Side-chain replacements in an antibody Fv designed against uroporphyrin-III C-methyltransferase

The target is uroporphyrin-III C-methyltransferase: MDDYQLNMKRVYEKPEKEDGYRILVDRIWPRGVSKDKAAINEWAKEITPTSTIRKEFDHQPQKFEWFKQAYWTELTDNPRLEPFLIHVFEQLEQTPVTFVYAAKDEEFNHVVVLMDYIKTIKAT

The starting Fv, numbered sequentially along each chain, is: VH: EVQLVQSGAEVKKPGSSVKVSCKASGGISFGDRISWVRQAPGQGLEWMGGISFGYGTTNYAQKFQGRVTITADESTSTAYMELSSLRSEDTAVYYCARSRGYYLFDGFDSWGQGTLVTVSS VL: NFMLTQPHSVSESPGKTVTISCTRSSGIKYFRLYYWYQQRPGSAPTTVIYRGDERPSGVPDRFSGSIDSSSNSASLTISGLKTEDEADYYCQSYSLSNKAFVFGGGTKLTVL

This is the structural model for those sequences.
Amino acid sequence: MDDYQLNMKRVYEKPEKEDGYRILVDRIWPRGVSKDKAAINEWAKEITPTSTIRKEFDHQPQKFEWFKQAYWTELTDNPRLEPFLIHVFEQLEQTPVTFVYAAKDEEFNHVVVLMDYIKTIKAT
Amino acid sequence: EVQLVQSGAEVKKPGSSVKVSCKASGGISFGDRISWVRQAPGQGLEWMGGISFGYGTTNYAQKFQGRVTITADESTSTAYMELSSLRSEDTAVYYCARSRGYYLFDGFDSWGQGTLVTVSS
Amino acid sequence: NFMLTQPHSVSESPGKTVTISCTRSSGIKYFRLYYWYQQRPGSAPTTVIYRGDERPSGVPDRFSGSIDSSSNSASLTISGLKTEDEADYYCQSYSLSNKAFVFGGGTKLTVL
């Protein structure tokens, strides 16, 4: 079953038509980006990592395995997650969806964890 | 490969408690989970709850909340399930089963041999 | 919360193919995390399909799993049916909202 693609992209990269529906998945609005220039369709801060685990992780790659488990636990306990996933899957029937984020490290961040979660549970 | 070995059969009176053990004889990795599943005579499988090794996080089926306690001893790679206030309808075979890795939604790749618990007066 | 519905029983002749369905009553559309367990009489369950369509080591390739995401269902298919396949088969999935595993009611497979 084919549907549109789910992608991730830093908020500081230029918005493109191919991004489709753009969802900001950061808890705090990115510095130095106006709402107009960010071209955000939705801000999903309620499913992002809490400040507690985010500060403990502190962007340290050696802590990433711990961070994945911690964030995964928060997602599993979060009552907002299932409605968010239903919404994302419905959007993917109509358009590409791009998770937008500020973190500089494109490999060791919370969006990688969230993308892996979704790709694990979603049928194609 | 992990093998799950459970404690032996038990006969219990109504109102008492039972504690069943499940040892992972190949060891168990950080983050792996042990779940408990029961099966009454002639009936299907019913998930009771589980525990993660390392994190110690437990979750319980609503039906058993307040009556079941699941614990783990990480030094021996052993999980325990205690069911209290036993009734005759708690007569069942109790299985432990393992899920690998970070994802709480992953199903079971290994099963214990089962422990028969009989509740009779 | 949701239920998993399986047929109560199925039967088929040796050498033929049988398909056992598992339908999820509600929840996330396109969910793929279904698991299948075989239980012979008097024995513990064993896992035959993991994450919708993966076979654990030691499971014959005549066992296959598939997902029909449009109908919110999964299927277990056993081809080249053997008498040793006679068992109860359970599907399982996960409820994100309840943080709980859910089993189907089981399907008794008879090989005639």

All structures and binding effects described here are computed, and none has been measured.

The first mutant, light-chain Arg32His, is predicted to bind far more weakly than the starting design, which remains the template. Light-chain Arg32 lies against target Ile121, Lys122 and Ala123 and hydrogen-bonds to the backbone of target Thr120 and Ile121. The mutant cannot be placed reliably on the target, perhaps because a short ring cannot follow this segment as a long, flexible arginine does.

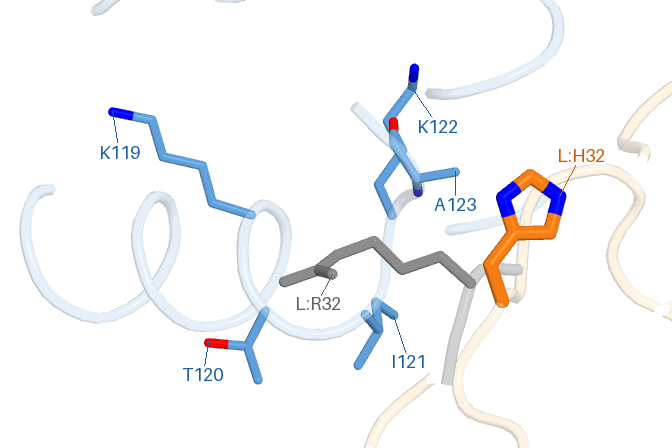
Light-chain Arg32His, with the old side chain gray, the new one orange, and target Lys119 to Ala123 blue. Each close-up shows one of several predicted models, with close polar atoms joined by dashes; some don't hold up in repeat predictions, and the text doesn't count them.

Light-chain Ile28Leu + Lys99Ala is computed to be unfavorable and is dropped. Leucine keeps contact with target Glu82 but trades target Leu85 and Phe89 for Ile86. Alanine gives up the lysine's salt bridge to target Asp77, and heavy-chain Tyr103 loses its hydrogen bond to target Asp116. Neither replacement can be blamed alone.

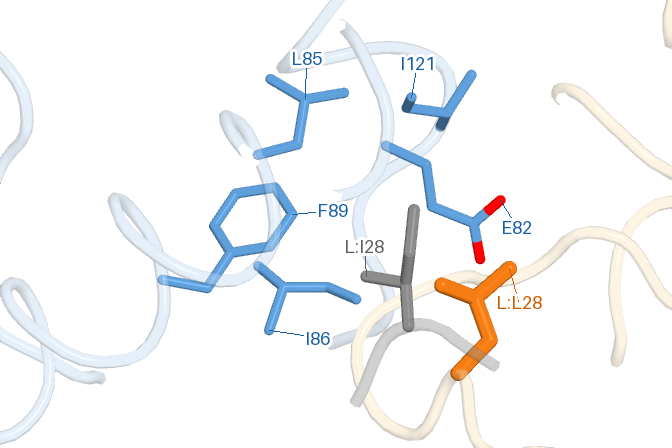
Light-chain Ile28Leu beside target Glu82, Leu85, Ile86 and Phe89.

With light-chain Lys29Ser + Tyr30Trp, predicted affinity falls sharply. In the template both residues engage target Glu93, the lysine through a salt bridge and the tyrosine through a hydrogen bond. The mutant yields no dependable complex, plausibly because that carboxylate loses a positive charge and a phenolic hydroxyl together.

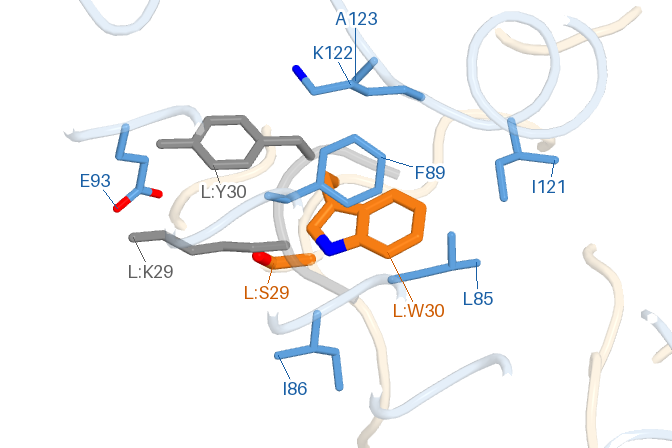
Light-chain Lys29Ser + Tyr30Trp near target Phe89, Glu93 and Ala123.

Heavy-chain Leu104Val is predicted to be harmless but brings no gain, so leucine stays. Both side chains rest on target Thr76, a contact that apparently tolerates a smaller aliphatic group.

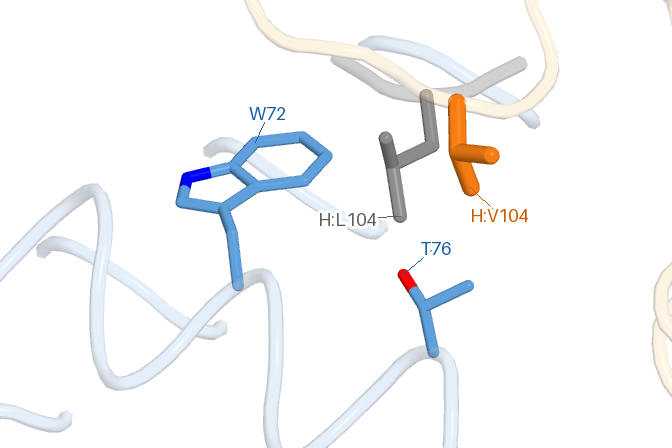
Heavy-chain Leu104Val with target Trp72 and Thr76.

The light-chain mutant Lys29Arg + Leu96Thr is predicted to bind more weakly. Arginine preserves the salt bridge to target Glu93. The leucine grazes target Thr76, Glu82, Leu85, Tyr117 and Ile121, whereas threonine reaches only Thr76, and light-chain Lys99 loses its salt bridge to target Asp77. Reduced nonpolar coverage may matter, although a cost from arginine cannot be excluded.

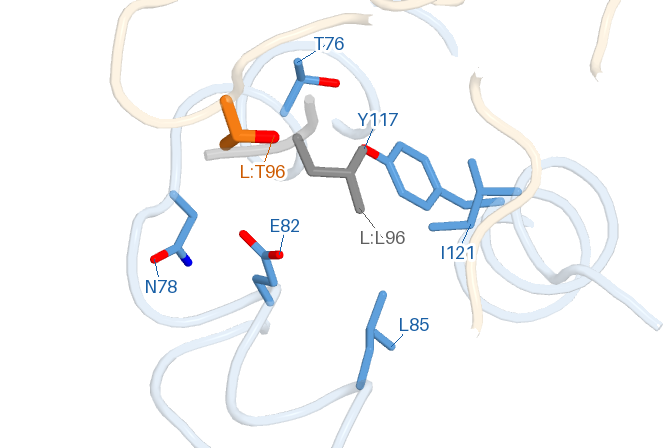
Light-chain Leu96Thr among target Thr76, Glu82, Leu85, Tyr117 and Ile121.

On its own, light-chain Leu96Gln is computed to be strongly unfavorable. No trustworthy bound arrangement emerges. The leucine's contacts are light, but its surroundings are partly hydrophobic, and a polar amide there probably sheds water without finding good hydrogen-bond partners.

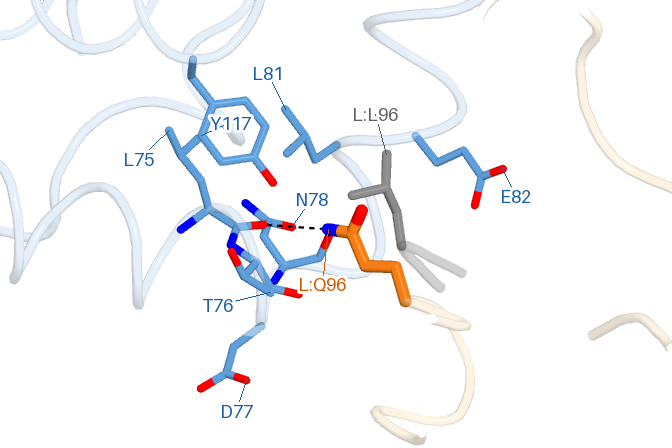
Light-chain Leu96Gln near target Thr76, Leu81, Glu82 and Tyr117.

Heavy-chain Tyr102Gly + light-chain Arg32Tyr is predicted to be very harmful, leaving the template unchanged. Glycine removes a ring that leans on target Gln69, while tyrosine replaces the arginine running along target Thr120 to Ala123. The new contacts are too uncertain to read. The result resembles that of light-chain Arg32His, though the glycine may also contribute.

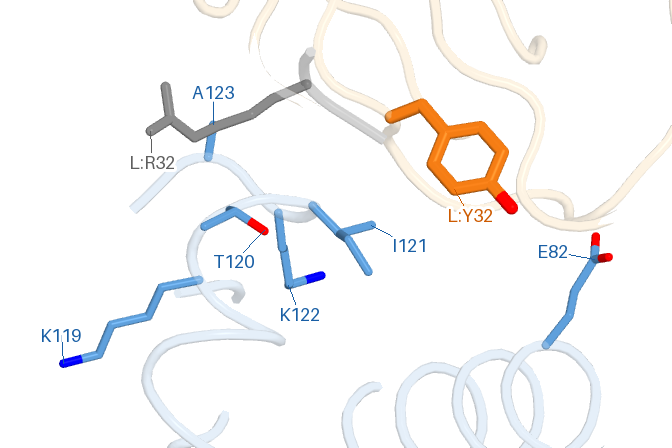
Light-chain Arg32Tyr alongside target Lys119 to Ala123.

Predicted affinity rises with heavy-chain Tyr103Val + Asp106Phe, which becomes the template. The tyrosine contacts target Trp72 and hydrogen-bonds to target Asp116, whereas valine only brushes target Thr120. The aspartate has no stable partner on the target, but phenylalanine meets target Thr76 and Ile121. Neighbors adjust: heavy-chain Leu104 moves from target Thr76 to Trp72, heavy-chain Tyr55 gains a hydrogen bond to target Thr73, and heavy-chain Phe105 leaves target Tyr117. Exchanging a charge for nonpolar surface may suit this patch, but the credit belongs to the pair.

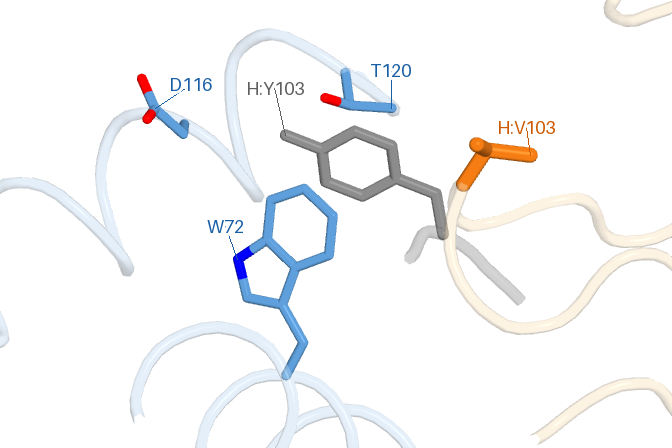
Heavy-chain Tyr103Val with target Trp72, Asp116 and Thr120.

Light-chain Lys99Asn is predicted to be helpful and is carried forward. In this template the lysine touches target Asp77 and hydrogen-bonds to its backbone, with no salt bridge. Asparagine merely skims target Thr76 and Asp77, and heavy-chain Tyr55 loses its hydrogen bond to target Thr73. These contacts do not explain the gain.

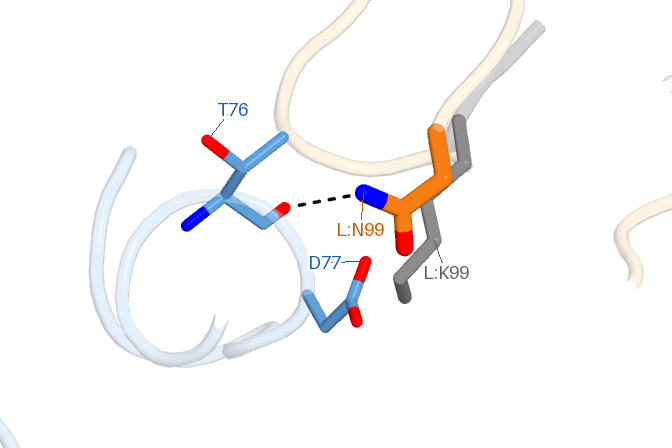
Light-chain Lys99Asn beside target Thr76 and Asp77.

For heavy-chain Arg33Gln, predicted affinity falls steeply. The arginine makes no persistent contact with the target, yet without it the complex cannot be modelled with confidence. Direct contacts offer no explanation, though the charge might support the loops or attract acidic target residues from a distance.

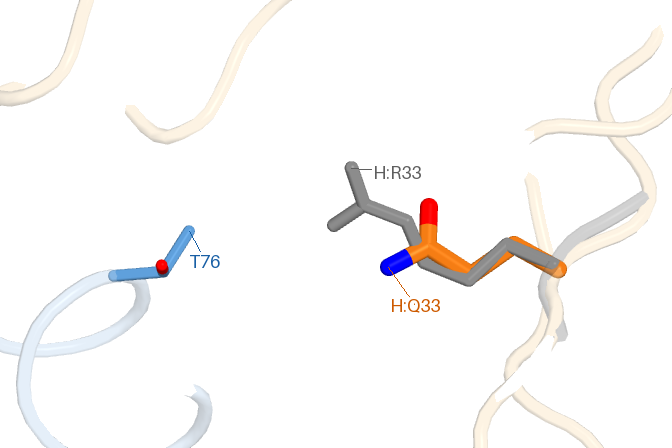
Heavy-chain Arg33Gln, overlaid on the template's pose, near target Thr76.

Heavy-chain Phe106Leu + light-chain Ile28Leu is predicted to bind more tightly and becomes the template. The heavy-chain leucine touches target Thr76 more lightly than the phenylalanine does. The light-chain leucine retains the isoleucine's contacts with target Leu85, Ile86 and Phe89 and adds target Glu82. Its shape may fit this helix better, but the same replacement appears in an unfavorable pair above, so any benefit may depend on its surroundings.

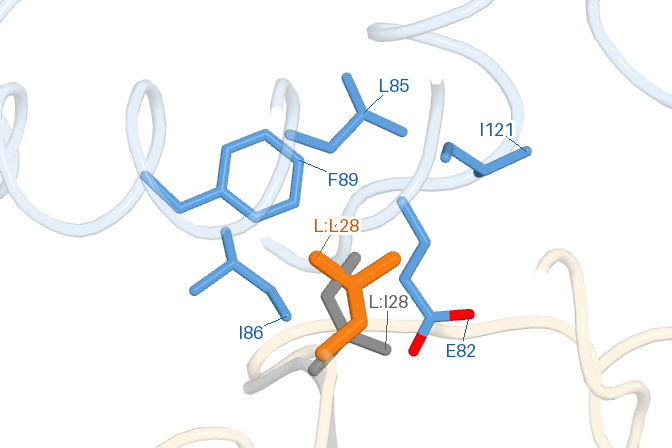
Light-chain Ile28Leu against target Glu82, Leu85, Ile86 and Phe89.

Restoring the original residues with light-chain Leu28Ile + Asn99Lys is computed to be unfavorable. Isoleucine loses target Leu85 and Phe89, while lysine regains the backbone of target Asp77. Heavy-chain Phe30 and Tyr55 pick up contacts, but heavy-chain Leu104 leaves target Tyr117 and Thr120. The outcome agrees with the earlier preference for asparagine without isolating the effect of light-chain position 28.

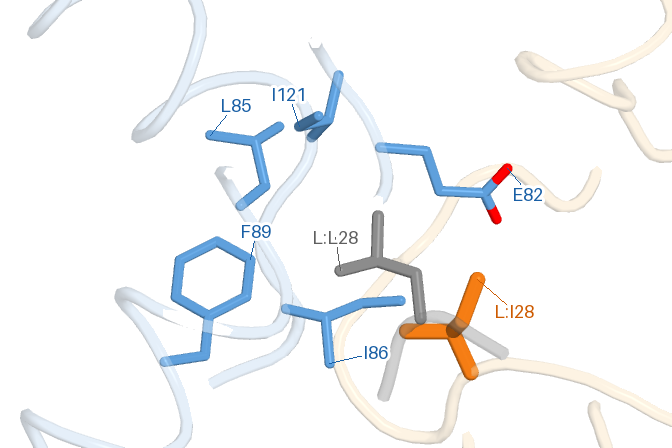
Light-chain Leu28Ile with target Glu82, Leu85, Ile86 and Phe89.

Light-chain Lys29Val is predicted to bind much more weakly. Valine cannot reproduce the lysine's salt bridge to target Glu93, and no convincing complex results. Because this replacement stands alone, it points to the charge pair as an important anchor.

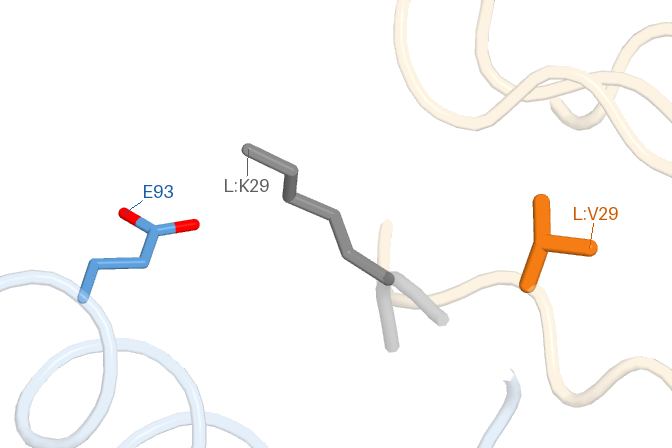
Light-chain Lys29Val, superimposed on the template's pose, with target Glu93.

Heavy-chain Val103Leu + light-chain Leu28Glu is predicted to be harmful. In this template the valine sits against target Trp72 and Thr73, whereas leucine only grazes Trp72. Glutamate keeps contact with target Ile86, loses target Leu85 and Phe89, and brings a negative charge close to target Glu82. The Fv shifts, so that heavy-chain Arg33 gains a salt bridge to target Asp77 while light-chain Lys29 loses its own to target Glu93. Repulsion is a likely contributor, although the replacements are not tested separately.

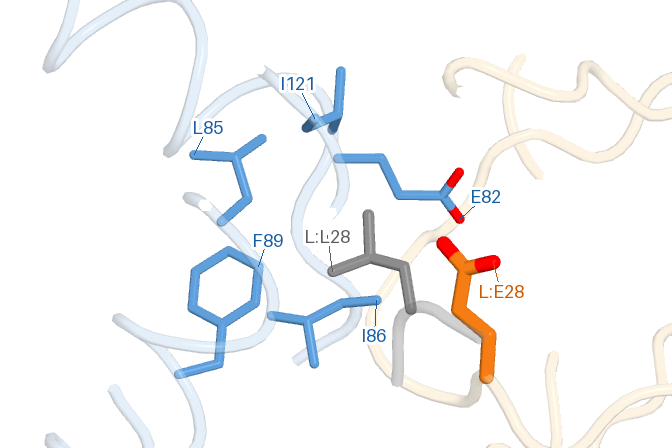
Light-chain Leu28Glu near target Glu82, Leu85, Ile86 and Phe89.

Predicted affinity falls with light-chain Tyr30Gly, and the tyrosine stays. Its ring lies on target Phe89 and Lys122, and it hydrogen-bonds to target Glu93. Glycine offers only backbone hydrogen bonds, to target Lys122 and Ala123. Light-chain Leu28 also loses target Phe89, and light-chain Lys29 loses its salt bridge. New salt bridges elsewhere do not compensate, which suggests that the ring helps hold its loop against the target.

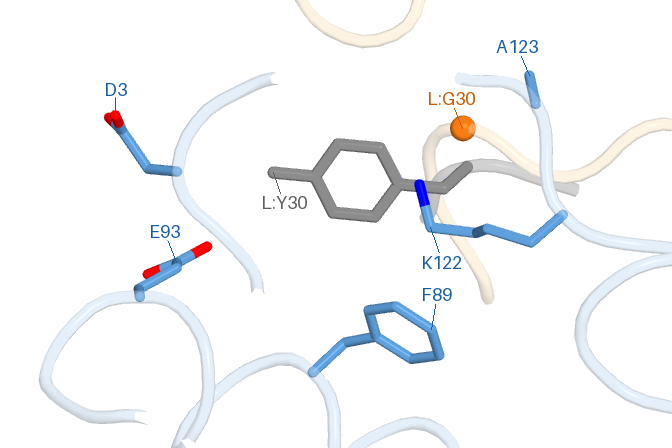
Light-chain Tyr30Gly with target Phe89, Glu93, Lys122 and Ala123.

The best design carries heavy-chain Tyr103Val + Asp106Leu and light-chain Ile28Leu + Lys99Asn. It is predicted to bind far more tightly than the starting Fv, through a confidently modelled interface.

Its sequence is: VH: EVQLVQSGAEVKKPGSSVKVSCKASGGISFGDRISWVRQAPGQGLEWMGGISFGYGTTNYAQKFQGRVTITADESTSTAYMELSSLRSEDTAVYYCARSRGYVLFLGFDSWGQGTLVTVSS VL: NFMLTQPHSVSESPGKTVTISCTRSSGLKYFRLYYWYQQRPGSAPTTVIYRGDERPSGVPDRFSGSIDSSSNSASLTISGLKTEDEADYYCQSYSLSNNAFVFGGGTKLTVL

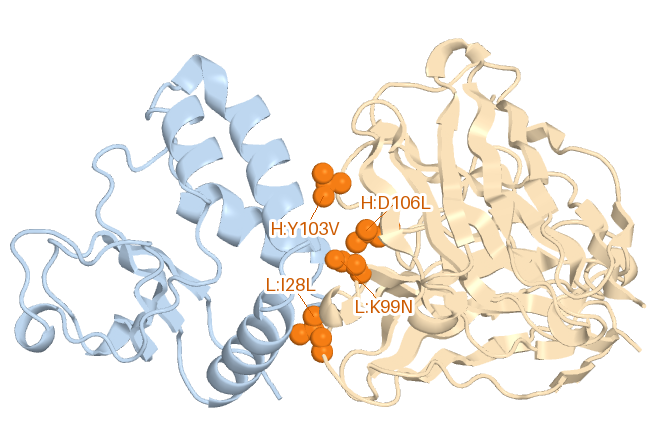
The whole final complex, with the target pale blue, the Fv pale orange, and side chains that differ from the start as orange spheres.

The predictions favor a binder anchored by the first light-chain loop. That means an aliphatic residue at position 28 against target Leu85, Ile86 and Phe89, lysine at 29 and tyrosine at 30 facing target Glu93, and arginine at 32 along target Ile121 to Ala123. Light-chain Phe31 and Leu33 add hydrophobic cover for target Ile121. Elsewhere in the light chain, leucine is favored at 96, and asparagine over lysine at 99.

In the heavy chain, the favored combination is aliphatic: Val103 on target Trp72 and Thr73, Leu104 among target Trp72, Tyr117, Thr120 and Ile121, and Leu106 near target Thr76. The predictions argue against an acid at light-chain 28 beside target Glu82, and against losing the charge at light-chain 29, the ring at 30 or the arginine at 32. They also discourage making light-chain 96 polar or neutralizing heavy-chain Arg33, however little these residues seem to touch the target.